Nanobody design against an anti-sigma factor antagonist

The target was an anti-sigma factor antagonist from Actinomycetota. Its site combined largely hydrophobic helical surfaces with neighbouring loops and an acidic C-terminal tail.

Target sequence: MDVDISYPGEDAAVVSVRGALDIDTASEVRAAFDTLSDRAVIRIVADLTGLEFCDSIGLSTLIVAHRRCTDAGGWVRIAGPAPFLVRLLSVVGVAEAVSMYKTVDGAVRGDADQLVPPYKDDLAA

Starting nanobody: QVQLVESGGGLVQAGGSLRLSCAASRRSFDLAITAWFRQAPGKEREFVAKIRWLTGSTTYGDSVKGRFTISRDNAEYLVYLQMDSLKPEDTAVYYCAARYIDYRGNDVYDTDYWGQGTQVTVSS

Co-folded model of the target and the binder:
Amino acid sequence: MDVDISYPGEDAAVVSVRGALDIDTASEVRAAFDTLSDRAVIRIVADLTGLEFCDSIGLSTLIVAHRRCTDAGGWVRIAGPAPFLVRLLSVVGVAEAVSMYKTVDGAVRGDADQLVPPYKDDLAA
Amino acid sequence: QVQLVESGGGLVQAGGSLRLSCAASRRSFDLAITAWFRQAPGKEREFVAKIRWLTGSTTYGDSVKGRFTISRDNAEYLVYLQMDSLKPEDTAVYYCAARYIDYRGNDVYDTDYWGQGTQVTVSS
Repeated sequence: MDVDISYPGEDAAVVSVRGALDIDTASEVRAAFDTLSDRAVIRIVADLTGLEFCDSIGLSTLIVAHRRCTDAGGWVRIAGPAPFLVRLLSVVGVAEAVSMYKTVDGAVRGDADQLVPPYKDDLAA
Repeated sequence: QVQLVESGGGLVQAGGSLRLSCAASRRSFDLAITAWFRQAPGKEREFVAKIRWLTGSTTYGDSVKGRFTISRDNAEYLVYLQMDSLKPEDTAVYYCAARYIDYRGNDVYDTDYWGQGTQVTVSS
């Protein structure tokens, strides 16, 4: 599992996560978000293009980052989720709080035509 | 493999309150959603409320908004349905349902489980 931080502009950061994100590996992602929080970065793209596996425990790191950024007037956005991640993010409720984009560049810009819609939950049917 | 047990049903006067509880036998992070449904005699089963375990996000059916509140106890894996301002039209069997996420390699599956139901009767 690899985690990298990059800065596409002065006001936003990209956290790229590769491999598996679960209870055993979530600490690295949390440390990356903590680093950004310590630097007062309030606009973050979570680049999941290289994420091969994720469970709901690993995804809790995204919820914490989301709450920190929005409380400070910023945002968290997801980029490049594979189809299985779109389903997982939707069912666990992350996609209700955090918008998803097809590409990192689309997420950085907030391009509406790059939005990935949440998977519809039919338990309510 | 997963059992859901509802409790708290009974008879109540119109305008009164009841609290239903749902206990799931599998207490794991795989539990994603708990929901309440109801079915009155001669009617189709109706969505009442749901809660997502990871975020705490709640959703309500239109007929119960403002009167019913779904909540959870994370430590005990319990979900509650607080029913206030009850009407005779709320008379139904109330069912707890849960969606679990299972992982096999990179495949993600959801499985739904249903409780046996608990009767709520609201007299005028």

Numbering is sequential along each chain and follows no antibody scheme. All structures and outcomes here are a model's predictions, plausible but not verified by measurement.

At the start, the binder's CDR1 reached target Ser56 and Ile57, CDR2 lay near target Ile63, Val92 and Glu96, and CDR3 met target Phe53, Arg87 and Leu88. All three loops and the framework touched the tail. Each mutant was compared with the parent sequence, the best design up to that point, and its changes were kept only where stated.

1. Phe29Leu/Asp112Ile left predicted binding essentially unchanged. Leu29 still rested on target Ile57 but lost the backbone hydrogen bond to target Ser56, while Ile112 lay against target Leu123 as the aspartate had. Neither the ring at 29 nor the charge at 112 appeared essential.

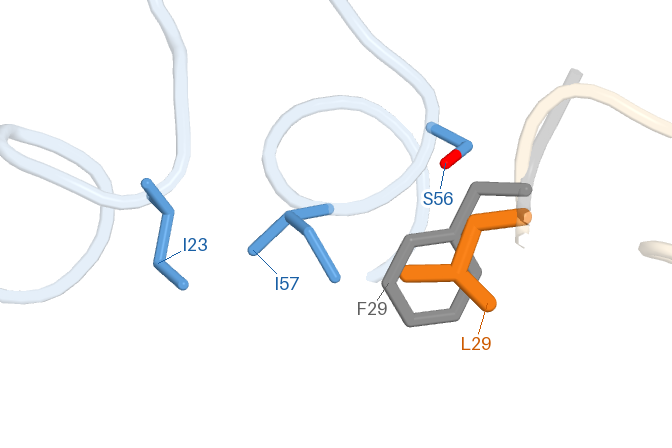
Phe29Leu beside target Ser56 and Ile57, with the old side chain in gray, the new one in orange and target residues in blue. The close-ups each come from a single predicted structure, whose polar contacts are dashed; the description keeps to bonds found in a majority of the models.

2. Phe29Val/Ile101Ser/Asn106Ser scored far below the parent sequence. The mutant could not be placed reliably, so its contacts were unknown. Ile101 had covered target Leu88 and Val91, and a small polar serine probably suited that hydrophobic patch poorly, although the other changes may have contributed.

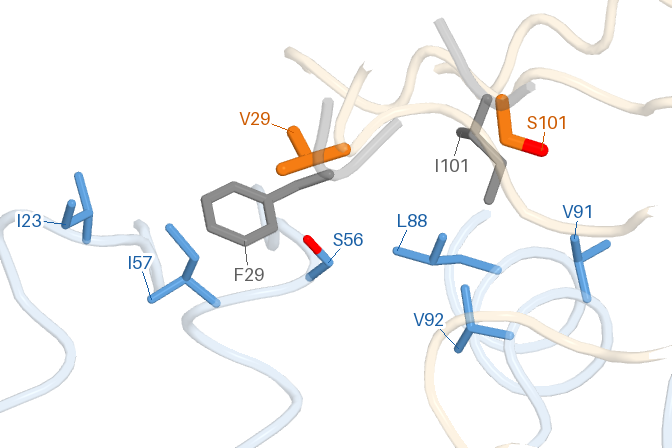
Phe29Val and Ile101Ser with target Ser56, Ile57, Leu88 and Val91.

3. Ile33Gly/Arg52Gly/Ile101Leu was predicted to diminish binding greatly, and no dependable complex emerged. Ile33 had contacted target Leu123, and Arg52 had formed salt bridges with target Glu96 and Asp121. The glycines removed both side chains and may also have loosened the loops.

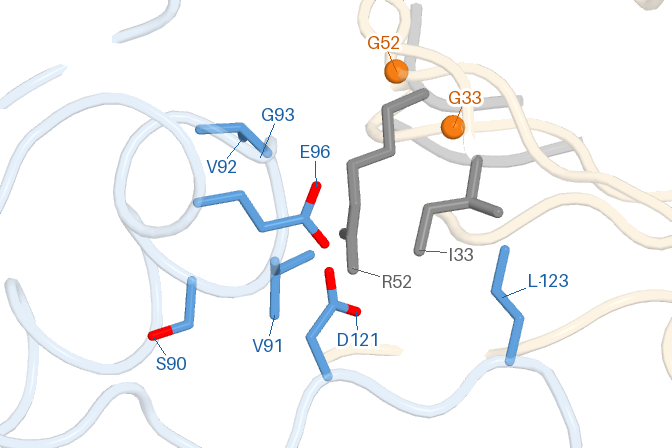
Arg52Gly and Ile33Gly with target Glu96, Asp121 and Leu123.

4. With Ala32Met/Leu54Phe/Asn106Asp/Asp112Gly, predicted binding was sharply reduced. Leu54 had fitted against target Ser60 and Val92, and Ala32 had grazed target Val91. Larger side chains might have crowded this area, but the binder's position was too uncertain to identify a cause.

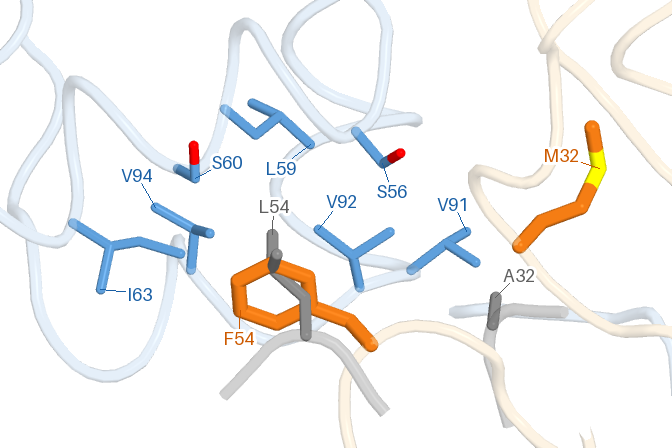
Leu54Phe and Ala32Met with target Ser60, Val91 and Val92.

5. Ala97Ser/Arg99Ile was predicted to be harmful. Arg99 had paired with target Asp121 and Asp122 and lain along Leu123 in the same tail. Isoleucine could not supply that charge, a plausible cost, though the mutant gave no trustworthy arrangement to inspect.

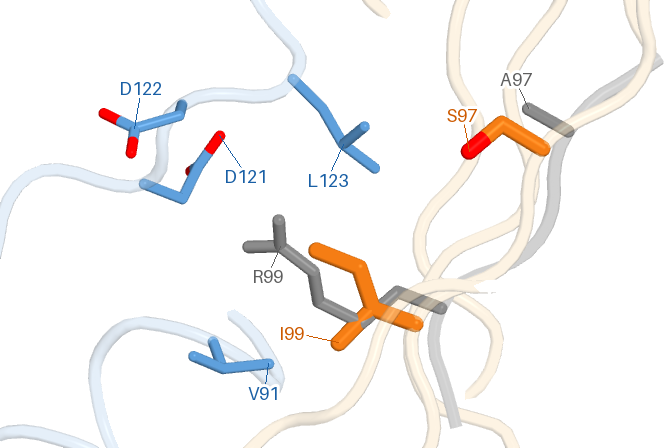
Arg99Ile and Ala97Ser with target Asp121, Asp122 and Leu123.

6. Arg52Tyr/Asn106Arg scored above the parent sequence and replaced it. Tyr52 gave up the arginine's salt bridges but spread over target Val91, Val92 and Gly93 and hydrogen-bonded to target Glu96. Nearby, Leu54 gained target Leu59 and Ile63, and Thr55 made a backbone hydrogen bond to target Arg67. Arg106 only brushed target Phe84, so a closer fit of CDR2 seemed the likelier explanation, although neither change was tested alone.

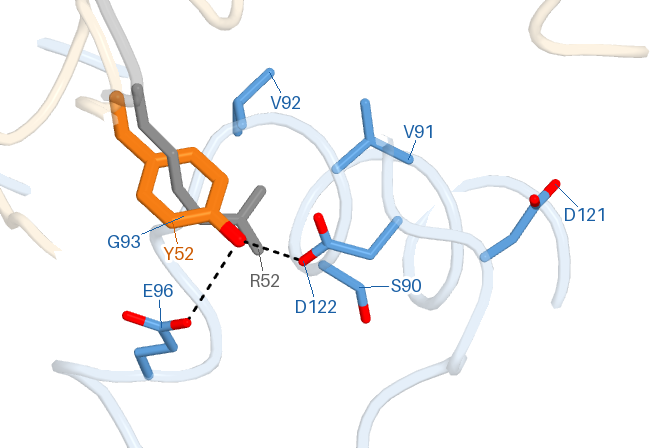
Arg52Tyr with target Val91, Val92, Gly93 and Glu96.

7. Leu54Arg/Ser57Thr/Tyr103Asp/Asp110Lys was predicted to be very harmful and yielded no reliable binding geometry. It put charges where Leu54 had met target Leu59 and Ile63 and where Tyr103 had met target Phe53 and Leu88. It also reversed the charge that had paired with target Arg87. Any of these mismatches could have mattered.

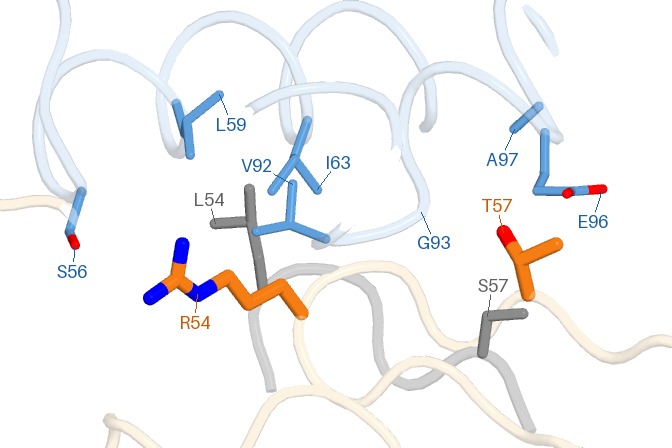
Leu54Arg and Ser57Thr with target Leu59, Ile63, Val92 and Glu96.

8. Phe29Trp/Tyr103Asn/Gly105Val/Arg106Val scored far below the parent sequence. Trp29 lost both the contact with target Ile57 and the hydrogen bond to target Ser56. Asn103 bonded to the backbone of target Cys54 but no longer covered target Phe53, and CDR2 lost contacts with target Ser60 and Arg67. The cost seemed to be spread across the loops.

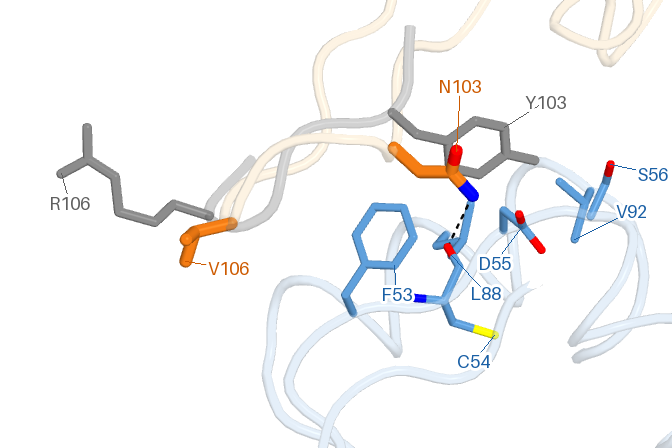
Tyr103Asn and Arg106Val with target Phe53, Cys54, Asp55 and Leu88.

9. Ala97Trp/Arg99Ile reduced predicted binding. Trp97 took up contact with target Leu123, while Ile99 left that residue and only skimmed target Val91. Despite new contacts elsewhere, Phe29 lost its hold on target Ser56 and Ile57. Together with mutant 5, this suggested that arginine suited position 99 better, though position 97 changed both times.

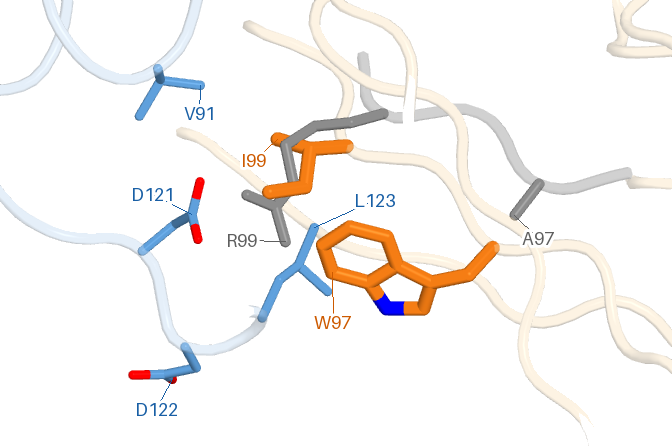
Arg99Ile and Ala97Trp with target Val91, Asp122 and Leu123.

10. Tyr52Asn/Tyr109Trp was predicted to be harmless but offered no gain. Asn52 exchanged the ring's broad contact for a hydrogen bond to the backbone of target Val92, and position 109 remained peripheral. A new salt bridge from Lys50 to target Glu96 may have helped offset Leu54's loss of target Leu59 and Ser60.

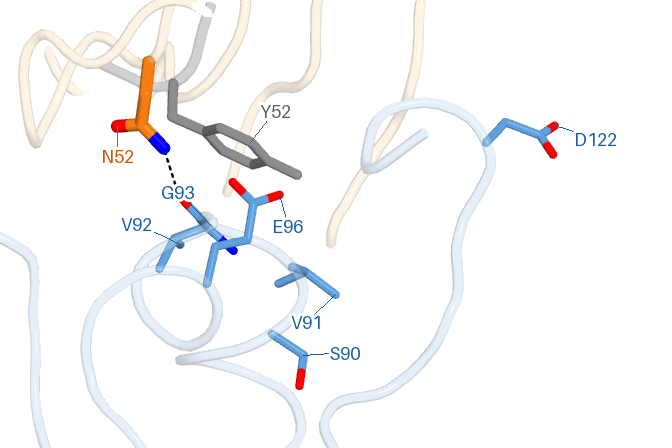
Tyr52Asn with target Val91, Val92, Gly93 and Glu96.

11. Phe29Ser/Ile101Val/Tyr103Thr/Asp110Glu was predicted to boost binding, and all four changes were carried forward. Val101 touched target Val92 as well as Val91, and Thr103 retained target Phe53 and Leu88 with much less bulk. The longer Glu110 kept the salt bridge to target Arg87 and added target Val91, while Arg99 paired with target Asp122. Ser29 made only faint contact. Smaller residues at 101 and 103 may have let CDR3 sit more snugly.

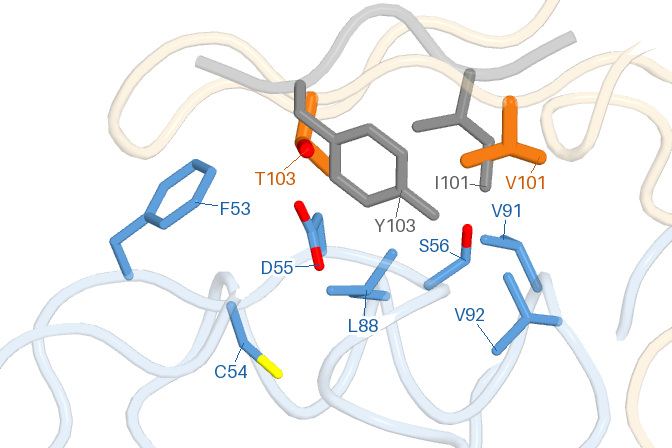
Tyr103Thr and Ile101Val with target Phe53, Leu88, Val91 and Val92.

12. Thr55Ile/Asp102Ser/Asp107Gly improved predicted binding and became the parent sequence. Ile55 kept target Ile63 and reached target Ala97, giving up the backbone hydrogen bond to target Arg67. A fully nonpolar side chain plausibly suited that surface. Positions 102 and 107 had no steady contacts before or after, but removing two negative charges could have helped indirectly against an acidic target.

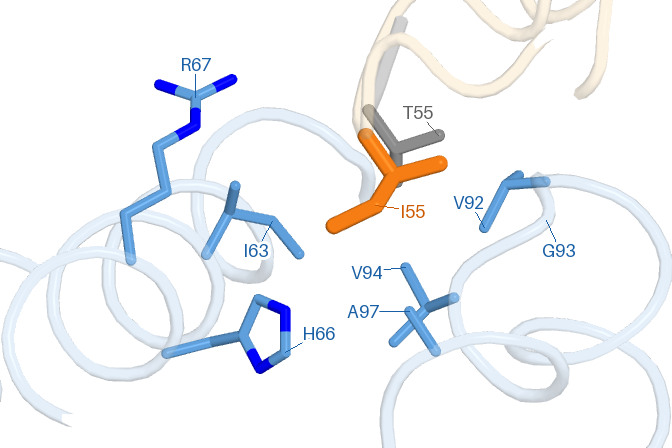
Thr55Ile with target Ile63, Arg67 and Ala97.

13. Ile55Thr/Thr103Tyr/Arg106Asn, which restored three starting residues, scored far below the parent sequence. Thr55 regained target Arg67 but lost target Ala97, and Asn106 kept only a weak touch on target Phe84. Tyr103 lacked the hydrogen bond that Thr103 had by then formed to the backbone of target Cys54. Val101 also lost target Val91 and Val92, consistent with the bulky ring displacing CDR3, though that effect was not isolated.

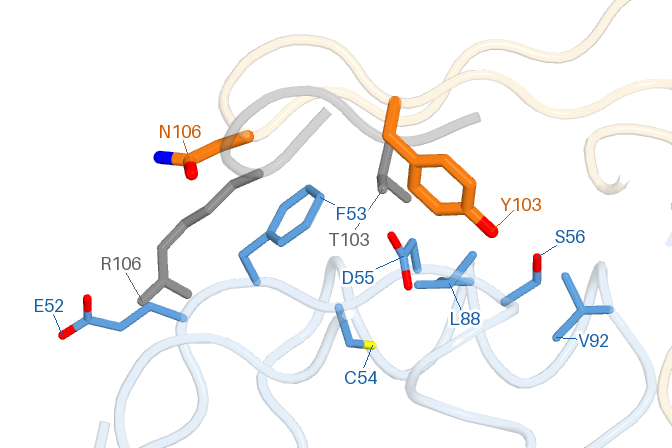
Thr103Tyr and Arg106Asn with target Glu52, Phe53, Cys54 and Leu88.

14. For Tyr52Lys/Val101Ile/Arg106Ser, predicted binding was greatly reduced. Lys52 formed salt bridges with target Glu96 and Asp121 but left target Val92 and Gly93. Ile101 shifted from target Val92 to Leu88, and Ser106 scarcely reached target Phe84. Leu54 and Ile55 lost target Leu59 and Ala97, respectively. The added charge pairs apparently did not repay the lost packing.

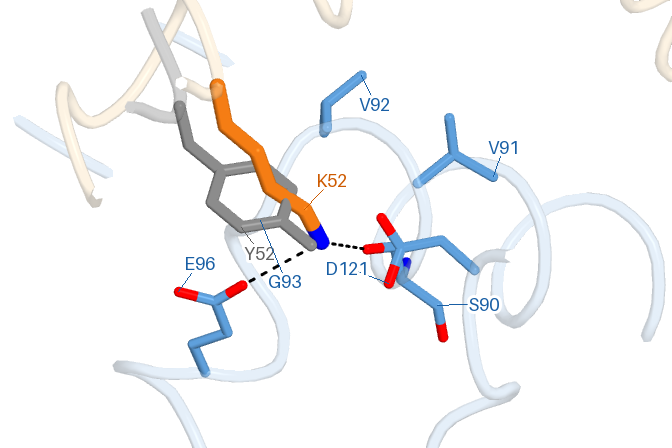
Tyr52Lys with target Ser90, Val92, Glu96 and Asp121.

15. Leu54Asn/Ile55Asn was predicted to diminish binding severely. The asparagines hydrogen-bonded to the backbone of target Val92 and Gly93, but the pair lost target Leu59, Ser60, Val94 and Ala97. Because only these neighbours changed, this was direct evidence that the model favored hydrophobic side chains at the CDR2 tip, even when polar ones found partners.

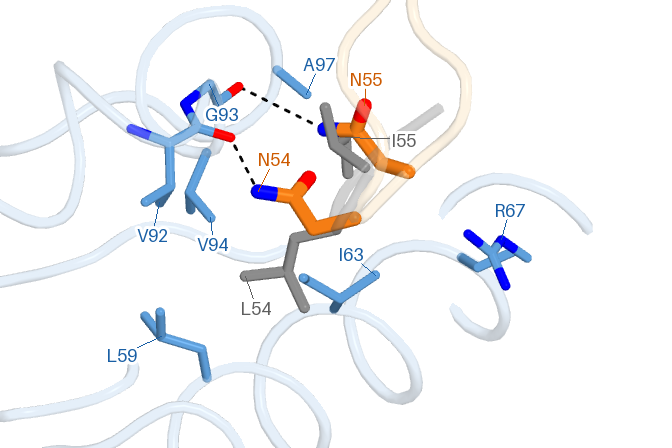
Leu54Asn and Ile55Asn with target Leu59, Ile63, Val92, Gly93 and Ala97.

16. Leu54Phe/Ile55Val/Thr103Lys/Arg106Ile scored far below the parent sequence. Neither Phe54 nor Val55 kept target Ile63. Lys103 preserved the bond to target Cys54 but lost target Phe53, while Ile106 stayed on target Phe84. The CDR2 tip may have needed a particular shape as well as hydrophobicity, although the lysine could also have been responsible.

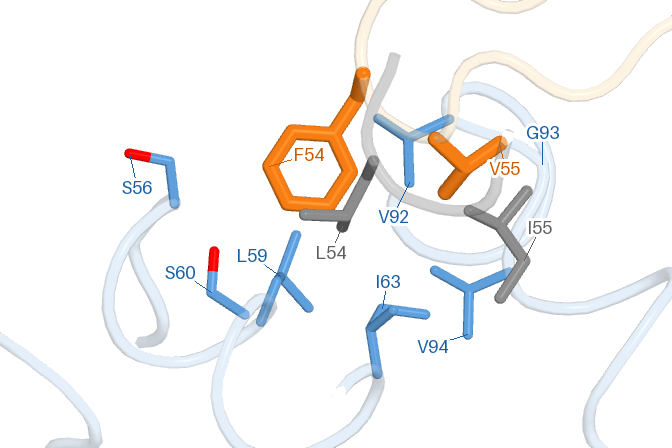
Leu54Phe and Ile55Val with target Leu59, Ser60, Ile63 and Val94.

17. Ser29Val/Ala35Gln/Gly105Ser was predicted to be harmful. In the parent sequence, Ser29 had come to hydrogen-bond with target Ser56 through both backbone and side chain, and valine kept neither bond. Gln35 gained target Leu123, but binder contacts with target Asp122 and Ala124 were lost, and position 105 stayed marginal. Either the missing bonds or the disturbed tail could have explained the decline.

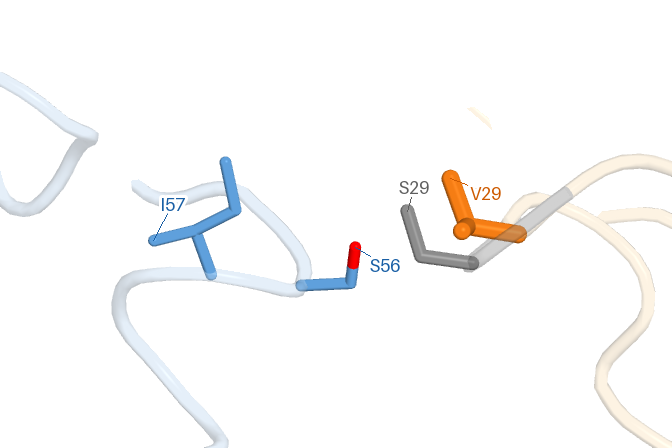
Ser29Val with target Ser56 and Ile57.

18. Ser29Arg/Leu54Val/Glu110Pro scored below the parent sequence. Arg29 kept the backbone bond to target Ser56 and gained target Ile57. The shorter Val54 retained target Ile63 but no longer reached target Leu59, Ser60 or Val94, and Pro110 removed the salt bridge to target Arg87. Those losses, along with a looser hold on the tail, were the likelier costs.

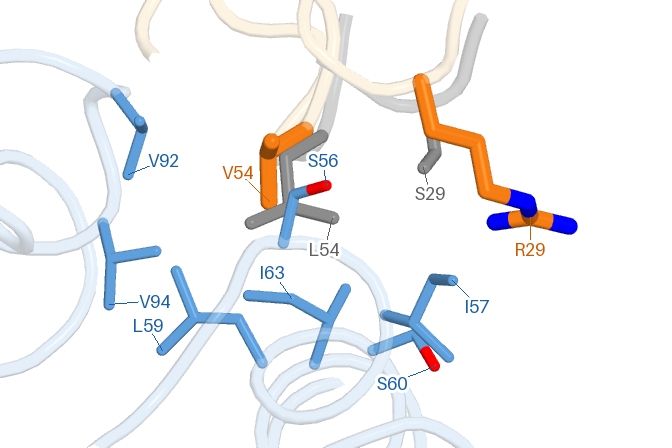
Leu54Val and Ser29Arg with target Ser56, Ile57, Leu59 and Ile63.

The best design was mutant 12, which scored far above the starting nanobody and had a confidently predicted interface. It carried Phe29Ser/Arg52Tyr/Thr55Ile/Ile101Val/Asp102Ser/Tyr103Thr/Asn106Arg/Asp107Gly/Asp110Glu.

Final sequence: QVQLVESGGGLVQAGGSLRLSCAASRRSSDLAITAWFRQAPGKEREFVAKIYWLIGSTTYGDSVKGRFTISRDNAEYLVYLQMDSLKPEDTAVYYCAARYVSTRGRGVYETDYWGQGTQVTVSS

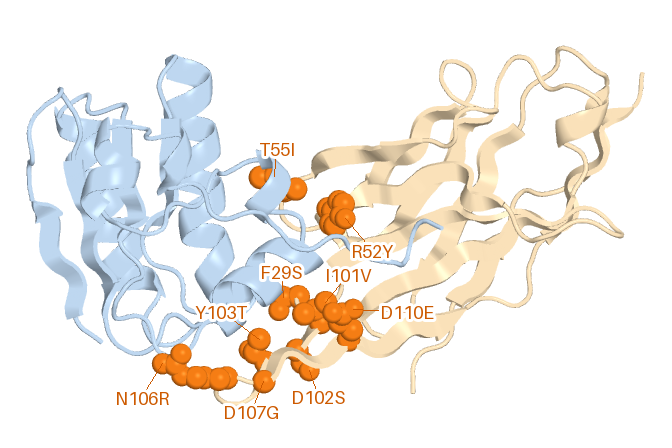
The final complex, with the target in pale blue, the binder in pale orange and side chains that differ from the start as orange spheres.

The predictions favored an aliphatic CDR2 tip, with Leu54 and Ile55 covering target Leu59, Ile63, Val94 and Ala97. Beside it, they favored a neutral residue at 52 against target Val92, with tyrosine retained and asparagine tolerated. In CDR3, the preferred combination had compact Val101 on target Val91 and Val92, Thr103 on target Phe53, Cys54 and Leu88, Arg106 on target Phe84, and an acid at 110 facing target Arg87. Lys50 and Arg99 supplied positive charge for target Asp121 and Asp122, while Ile33, Phe37 and Phe47 covered target Leu123 and Ala124. Ser29 offered a small polar partner for target Ser56.

The predictions disfavored polar residues at 54 and 55 together. Mutants also fared poorly when they made position 54 shorter or aromatic, charged position 103, or removed Arg99 or the acid at 110. New hydrogen bonds and salt bridges generally did not make up for lost hydrophobic packing. Every mutant combined several changes, so the preference at any single position remained an inference.